The target is a DUF3828 domain-containing protein from Moraxella, or possibly one domain of it: MKKVLKKTAFLLALAPLAITYGHANPSDNQSKIAIAKKVISNLDQRIPTILSHADNDFSTIANYADFVAERDNYISCAPWDWIGGQDYVQSRINRSANYTLLKNGQVRARFNVGVQGGKPVEIVDFAFIKQNGRYVISDIIVDDTSFIQATIECLQESDYI

The starting design is a 75-residue minibinder: MEEIRREIDDLFEQLRRAPSDERAAIYRALDRLAFRIILLFLRSDDPEERRRYFAFYEEIMVRGFGLWREDARRQ

In silico complex, binder last:
Amino acid sequence: MKKVLKKTAFLLALAPLAITYGHANPSDNQSKIAIAKKVISNLDQRIPTILSHADNDFSTIANYADFVAERDNYISCAPWDWIGGQDYVQSRINRSANYTLLKNGQVRARFNVGVQGGKPVEIVDFAFIKQNGRYVISDIIVDDTSFIQATIECLQESDYI
Amino acid sequence: MEEIRREIDDLFEQLRRAPSDERAAIYRALDRLAFRIILLFLRSDDPEERRRYFAFYEEIMVRGFGLWREDARRQ
Repeated sequence: MKKVLKKTAFLLALAPLAITYGHANPSDNQSKIAIAKKVISNLDQRIPTILSHADNDFSTIANYADFVAERDNYISCAPWDWIGGQDYVQSRINRSANYTLLKNGQVRARFNVGVQGGKPVEIVDFAFIKQNGRYVISDIIVDDTSFIQATIECLQESDYI
Repeated sequence: MEEIRREIDDLFEQLRRAPSDERAAIYRALDRLAFRIILLFLRSDDPEERRRYFAFYEEIMVRGFGLWREDARRQ
């Protein structure tokens, strides 16, 4: 009893804390952080990287905005430049980047774009939903403004629609 | 959904018949219809309804984009 229970309890006590869904939960949260990091650490590829990790709502409105802008040769309503800006130094971003899981389940990427001495640190928040056991990007928030909502508002305000 | 189906069919038939100087306006009407369908898709909580809206949107974009590219090549 004591030997068997202690050995089993050690494995189960270590294993329940190590093998429980608590480890699955940290692995799931690390999955979100890994996606955000993949986007921010290679901003030259931000568009295809975001879209390959996005849910259908995000990708549908963003692709529509980009498509109609390309066809009519104007600037897309999808505000891709919110994510790191047009000018940045990738090595500086990578050295300064910090990723935090927020209370609401979003991931905050905080970094310095490296092109302006007094410029505040940039903040990009990634929202997620879980689909088929994996997290996908459901929205991106910059300056408390939703990427999806800003895209829709721009499209509604244009004479194009 | 029957109305959306009919609007799609009507716009593509107009496009087939239109002279080249009128085609841009019809592509714009297709874009407005696609955007209206996207808004319905984003607001719907019903999986079957979402699937039907997305299929309409996808049809407009695939057929419309193909025809637009063909028009651009012939200029």

The site is mostly helical. One target stretch runs from Asn56 to Asp72, with Thr60, Ile61, Tyr64, Phe67 and Val68 lying between charged Asp57 and Arg71. Another supplies Ile152, Leu155 and Gln156, followed by a loop bearing Asp159, Tyr160 and Ile161. The binder meets this surface with its second and third helices. All structures and binding outcomes here are computed, and none has been measured.

The first mutant, p.Arg28Lys + p.Phe41Met + p.His54 replacing nothing else but Phe54 (p.Phe54His), ranks better than the start. Where Arg28 only grazed target Tyr160, lysine packs against it, hydrogen-bonds to its backbone and forms a salt bridge with target Asp72. Met41 extends its packing from target Thr60 to Asp57. His54 keeps the old contact with Thr60 and adds hydrogen bonds to it and to target Asn56, which plausibly suits this polar patch. All three substitutions carry forward.

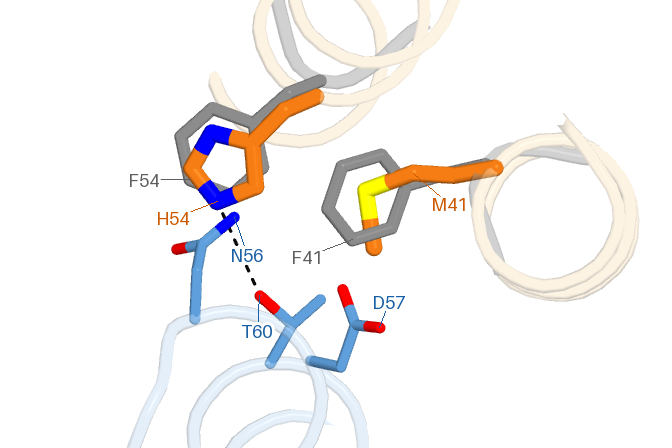
p.Phe41Met and p.Phe54His beside target Asn56, Asp57 and Thr60, with old side chains gray, new ones orange and target residues blue. The close-ups each come from a single predicted structure, whose polar contacts are dashed; the text follows the consensus of the predictions, so the two can differ.

With p.Ala34Asp + p.Ile38Thr + p.Leu39Phe, the design ranks far worse than the best design so far, and no reliable complex emerges. Ile38 had packed against target Thr60, Ile61 and Tyr64, and Leu39 against target Ile152. Less hydrophobic surface at 38, more bulk at 39 or a new charge at 34 could each be responsible.

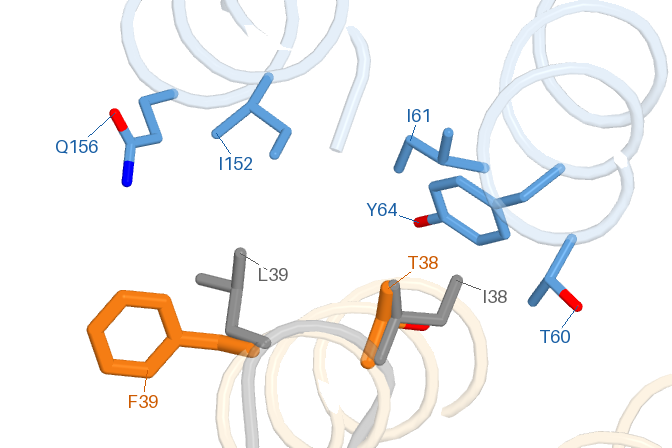
p.Ile38Thr and p.Leu39Phe, overlaid on the earlier pose, with target Thr60, Ile61, Tyr64, Ile152 and Gln156.

The mutant p.Arg32Met + p.Met41His is predicted to bind more weakly. Met32 touches target Ile161 as arginine did, but His41 trades packing on target Asp57 and Thr60 for a hydrogen bond to Asp57. Binder Lys28 also loses its salt bridge. The new bond may not repay those losses.

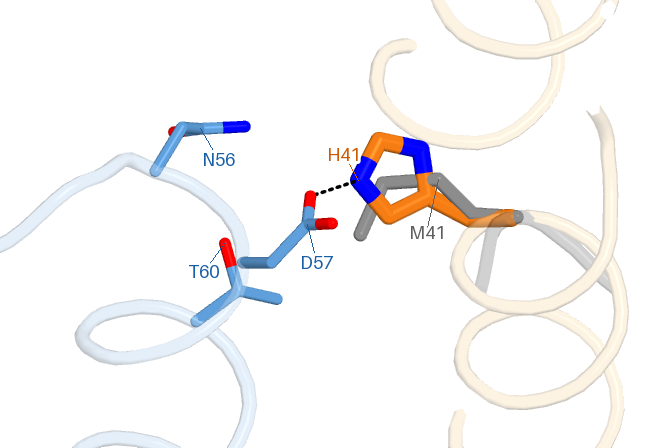
p.Met41His with target Asn56, Asp57 and Thr60.

Next, p.Asp31Tyr + p.Leu42Met ranks far worse, leaving the binder's placement uncertain. Asp31 had packed on target Val68 and Ile161 and paired with target Arg71, while Leu42 lay against target Asp57. Tyrosine removes that charge pair and brings a ring that may not fit.

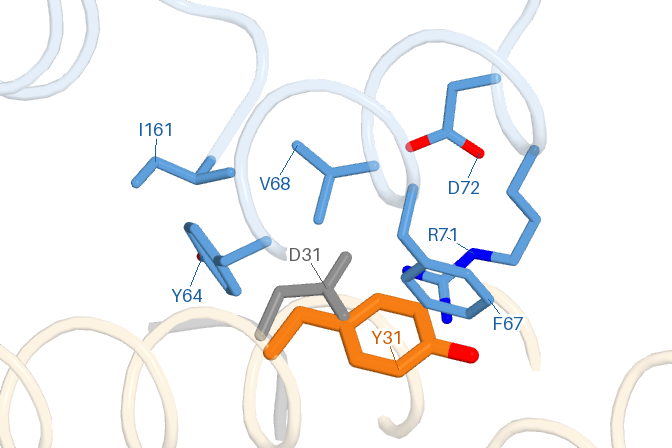
p.Asp31Tyr, overlaid on the earlier pose, among target Tyr64, Phe67, Val68, Arg71, Asp72 and Ile161.

Predicted binding is much weaker for p.Lys28Leu + p.Tyr57Phe + p.Trp68Phe, which finds no convincing pose. Leucine cannot make the side-chain polar bonds of Lys28. The other substitutions trim binder rings that rested on the target, Tyr57 on Thr60 and Tyr64, and Trp68 on Arg71. Their effects cannot be separated.

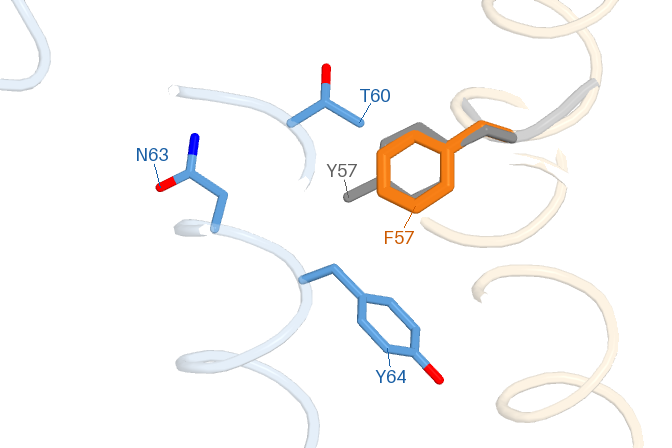
p.Tyr57Phe, overlaid on the earlier pose, near target Thr60, Asn63 and Tyr64.

The pair p.Asp31Phe + p.Ala34Phe also ranks far worse, with no dependable structure. Both original side chains are small and sit close to target Tyr64, so two added rings may crowd it.

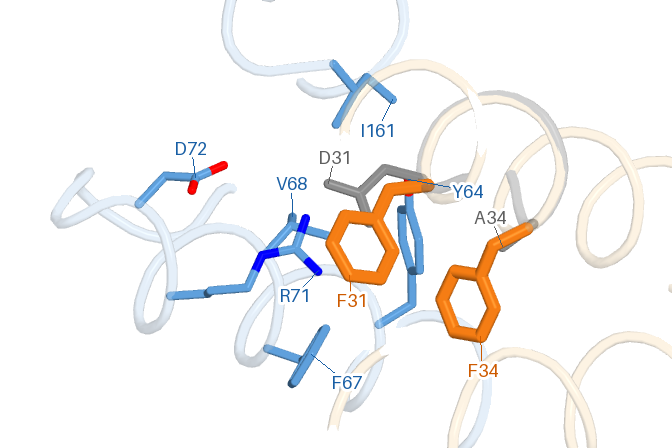
p.Asp31Phe and p.Ala34Phe, overlaid on the earlier pose, with target Tyr64, Phe67, Val68, Arg71 and Ile161.

The mutant p.Gly64Glu + p.Phe65Tyr is predicted to bind more tightly. Binder Gly64 made no lasting contact, whereas glutamate forms a salt bridge with target Arg71 and is generally a better helix former. Tyr65 keeps the packing on target Phe67. The bridge is a likely contributor, even though binder Lys28 now sits near the like-charged Arg71. Both substitutions are kept.

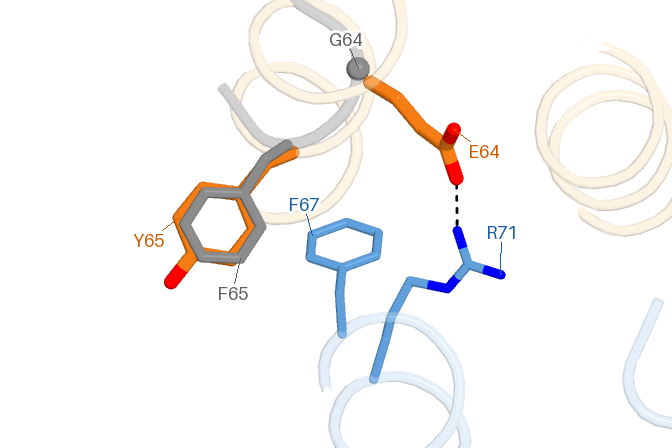
p.Gly64Glu and p.Phe65Tyr beside target Phe67 and Arg71.

For p.Asp31Met + p.Phe35Ser + p.Tyr65Val, the ranking is far worse and the docking unreliable. Phe35 had spanned both parts of the target site, touching Ile61, Tyr64, Ile152, Leu155, Gln156 and Ile161, a space serine cannot fill. That is a strong suspect, but the mutant also gives up Asp31's salt bridge and the ring against target Phe67.

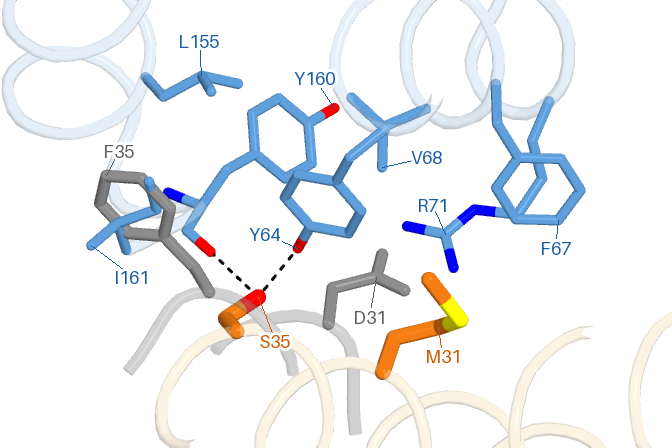
p.Phe35Ser and p.Asp31Met with target Tyr64, Val68, Arg71, Leu155 and Ile161.

The mutant p.Arg32Gln + p.Glu64Asp ranks worse. Asp64 still pairs with target Arg71, but Gln32 only brushes target Tyr64 and Ile161, where arginine packed on the latter. Binder Asp31 loses Ile161 too, and Lys28 swaps its salt bridge for a hydrogen bond to the backbone of target Asp159. Looser packing on the loop may explain the decline.

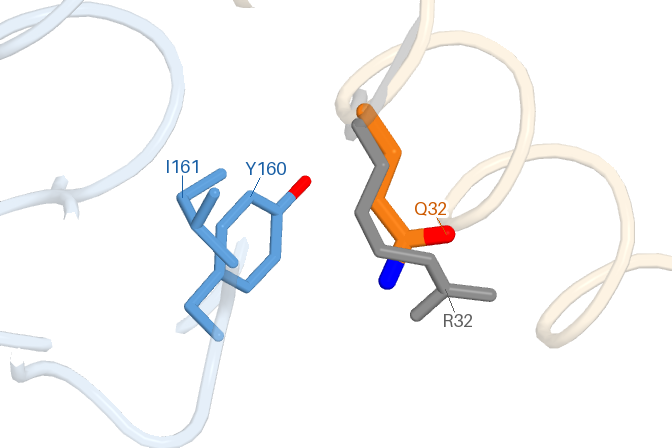
p.Arg32Gln near target Tyr160 and Ile161.

Predicted binding tightens with p.Asp31Leu + p.Leu42Met. Leu31 keeps the backbone hydrogen bond to target Tyr64 and the packing on target Val68 and Ile161. It gives up the bridge to target Arg71 but removes a negative charge near target Asp72. Met42 reaches target Ile152 as well as Asp57. Binder Lys28 shifts from Asp72 toward the target loop, and His54 loses its packing on target Thr60.

Met42 also appeared alongside Tyr31, so that earlier collapse probably reflects the ring, although the background differed. Leu31 and Met42 join the best design so far.

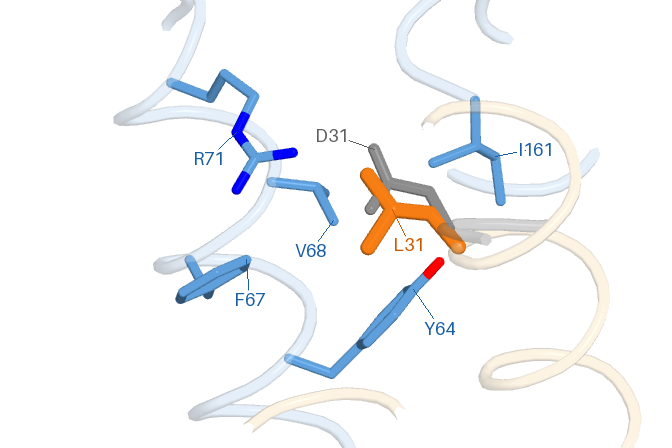
p.Asp31Leu among target Tyr64, Phe67, Val68, Arg71 and Ile161.

The mutant p.Leu39Tyr + p.Glu64Arg ranks far worse and yields no trustworthy complex. Arginine puts a positive charge where glutamate paired with target Arg71, and tyrosine may be too bulky for leucine's place against target Ile152.

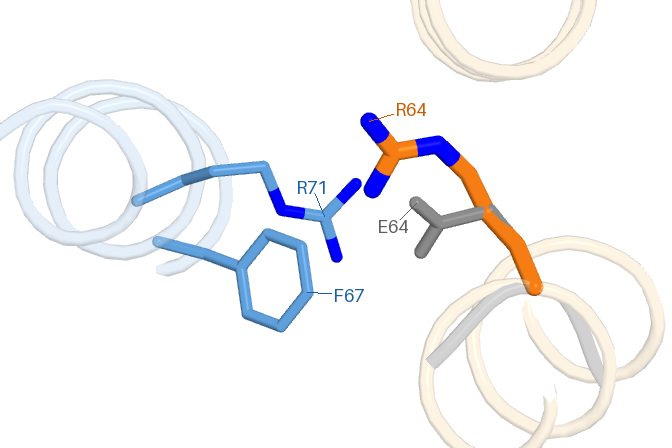
p.Glu64Arg, overlaid on the earlier pose, near target Phe67 and Arg71.

With p.Ile38Val + p.Arg50Leu + p.Glu64Asp, predicted binding is much weaker and the pose is in doubt. Leu50 cannot replace arginine's salt bridge to target Asp57, and valine offers less surface to target Thr60, Ile61 and Tyr64. Asp64 held its bridge earlier, making it the less likely cause.

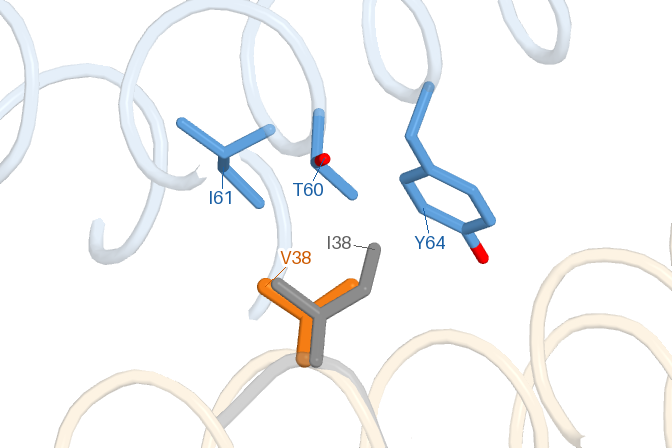
p.Ile38Val, overlaid on the earlier pose, with target Thr60, Ile61 and Tyr64.

The combination p.Ala34Phe + p.Ile38Tyr ranks far worse, again without a credible pose. Both positions face target Tyr64, where two rings may simply not fit. Smaller and larger replacements for Ile38 have now accompanied steep drops, though never alone.

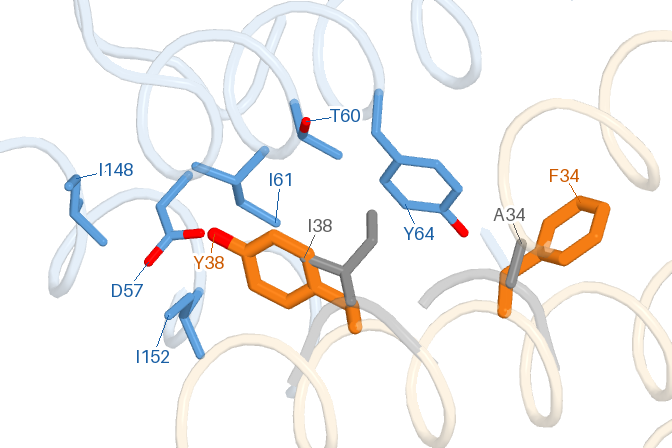
p.Ala34Phe and p.Ile38Tyr, overlaid on the earlier pose, with target Asp57, Thr60, Ile61, Tyr64 and Ile152.

Much weaker binding is predicted for p.Met41Tyr + p.Tyr57Trp + p.Glu64Phe, whose placement is unresolved. It enlarges two side chains that packed on target Thr60 and removes the acid facing target Arg71. Crowding, lost charge pairing or both could be to blame.

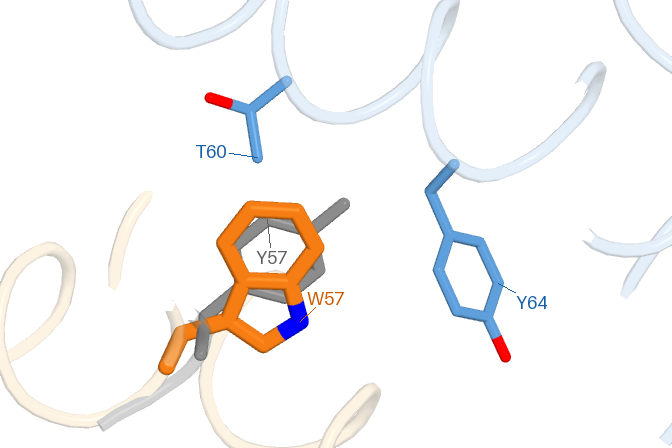
p.Tyr57Trp, overlaid on the earlier pose, beside target Thr60 and Tyr64.

The mutant p.Arg32Asn + p.His54Gln ranks about the same and is not kept. Asn32 still packs on target Ile161, and Gln54 hydrogen-bonds to target Asn56 but not Thr60. Binder Leu31 and Phe35 also lose some packing, so the contacts do not explain the unchanged ranking.

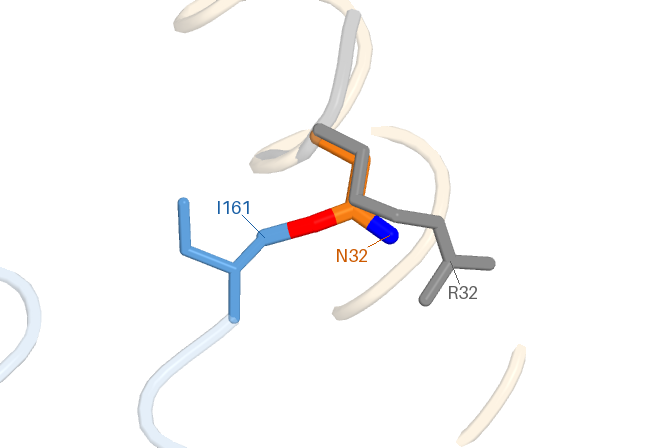
p.Arg32Asn next to target Ile161.

For p.Arg50Glu + p.Glu64Pro, the ranking is far worse and no clear pose forms. Both salt bridges lose their binder partners. Glu50 would be expected to repel target Asp57, and proline may distort the third helix.

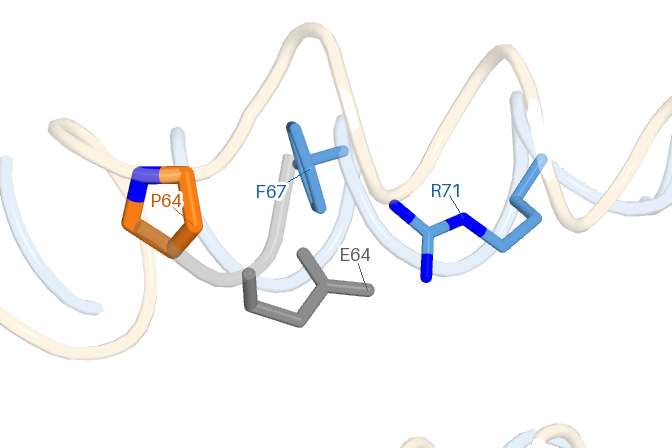
p.Glu64Pro, overlaid on the earlier pose, near target Phe67 and Arg71.

Predicted binding is essentially unchanged by p.Arg50Lys + p.Trp68Tyr. Lysine preserves the bridge to target Asp57, tyrosine still lies against target Arg71, and binder His54 regains its packing on target Thr60. Keeping the charge and a ring seems sufficient here, but neither substitution is carried forward.

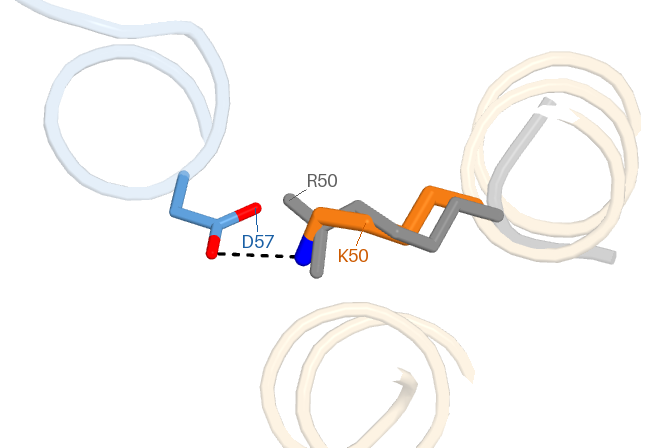
p.Arg50Lys with target Asp57.

The best design overall carries p.Arg28Lys + p.Asp31Leu + p.Phe41Met + p.Leu42Met + p.Phe54His + p.Gly64Glu + p.Phe65Tyr. It ranks far better than the start, with a confidently predicted interface: MEEIRREIDDLFEQLRRAPSDERAAIYKALLRLAFRIILLMMRSDDPEERRRYHAFYEEIMVREYGLWREDARRQ

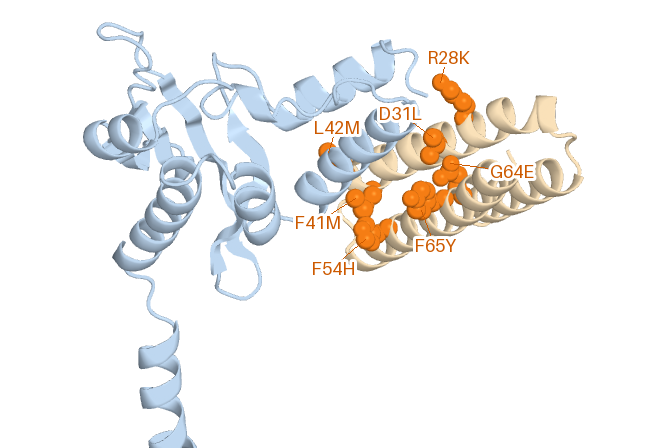
The final complex, with the target pale blue, the binder pale orange and side chains that differ from the start as orange spheres.

The predictions favor a closely fitted hydrophobic center, with binder Phe35 and Ile38 against target Ile61 and Tyr64. Around them, aliphatic side chains at binder positions 31, 39, 41 and 42 cover target Val68, Ile161, Ile152 and Thr60, while binder Tyr57, Met61 and Tyr65 lie along target Tyr64 and Phe67.

At the edges, they favor a positive charge at binder 50 for target Asp57 and a hydrogen-bonding side chain at binder 54 for target Asn56. Target Arg71 is suited by glutamate at binder 64 and an aromatic at binder 68, and the target loop's backbone by lysine at binder 28.

The changes to avoid are rings at binder 31, 34, 38 or 39, smaller side chains at 35 or 38, and loss or reversal of the charges at 50 and 64. Each was tried only alongside other substitutions, so these cautions remain inferences.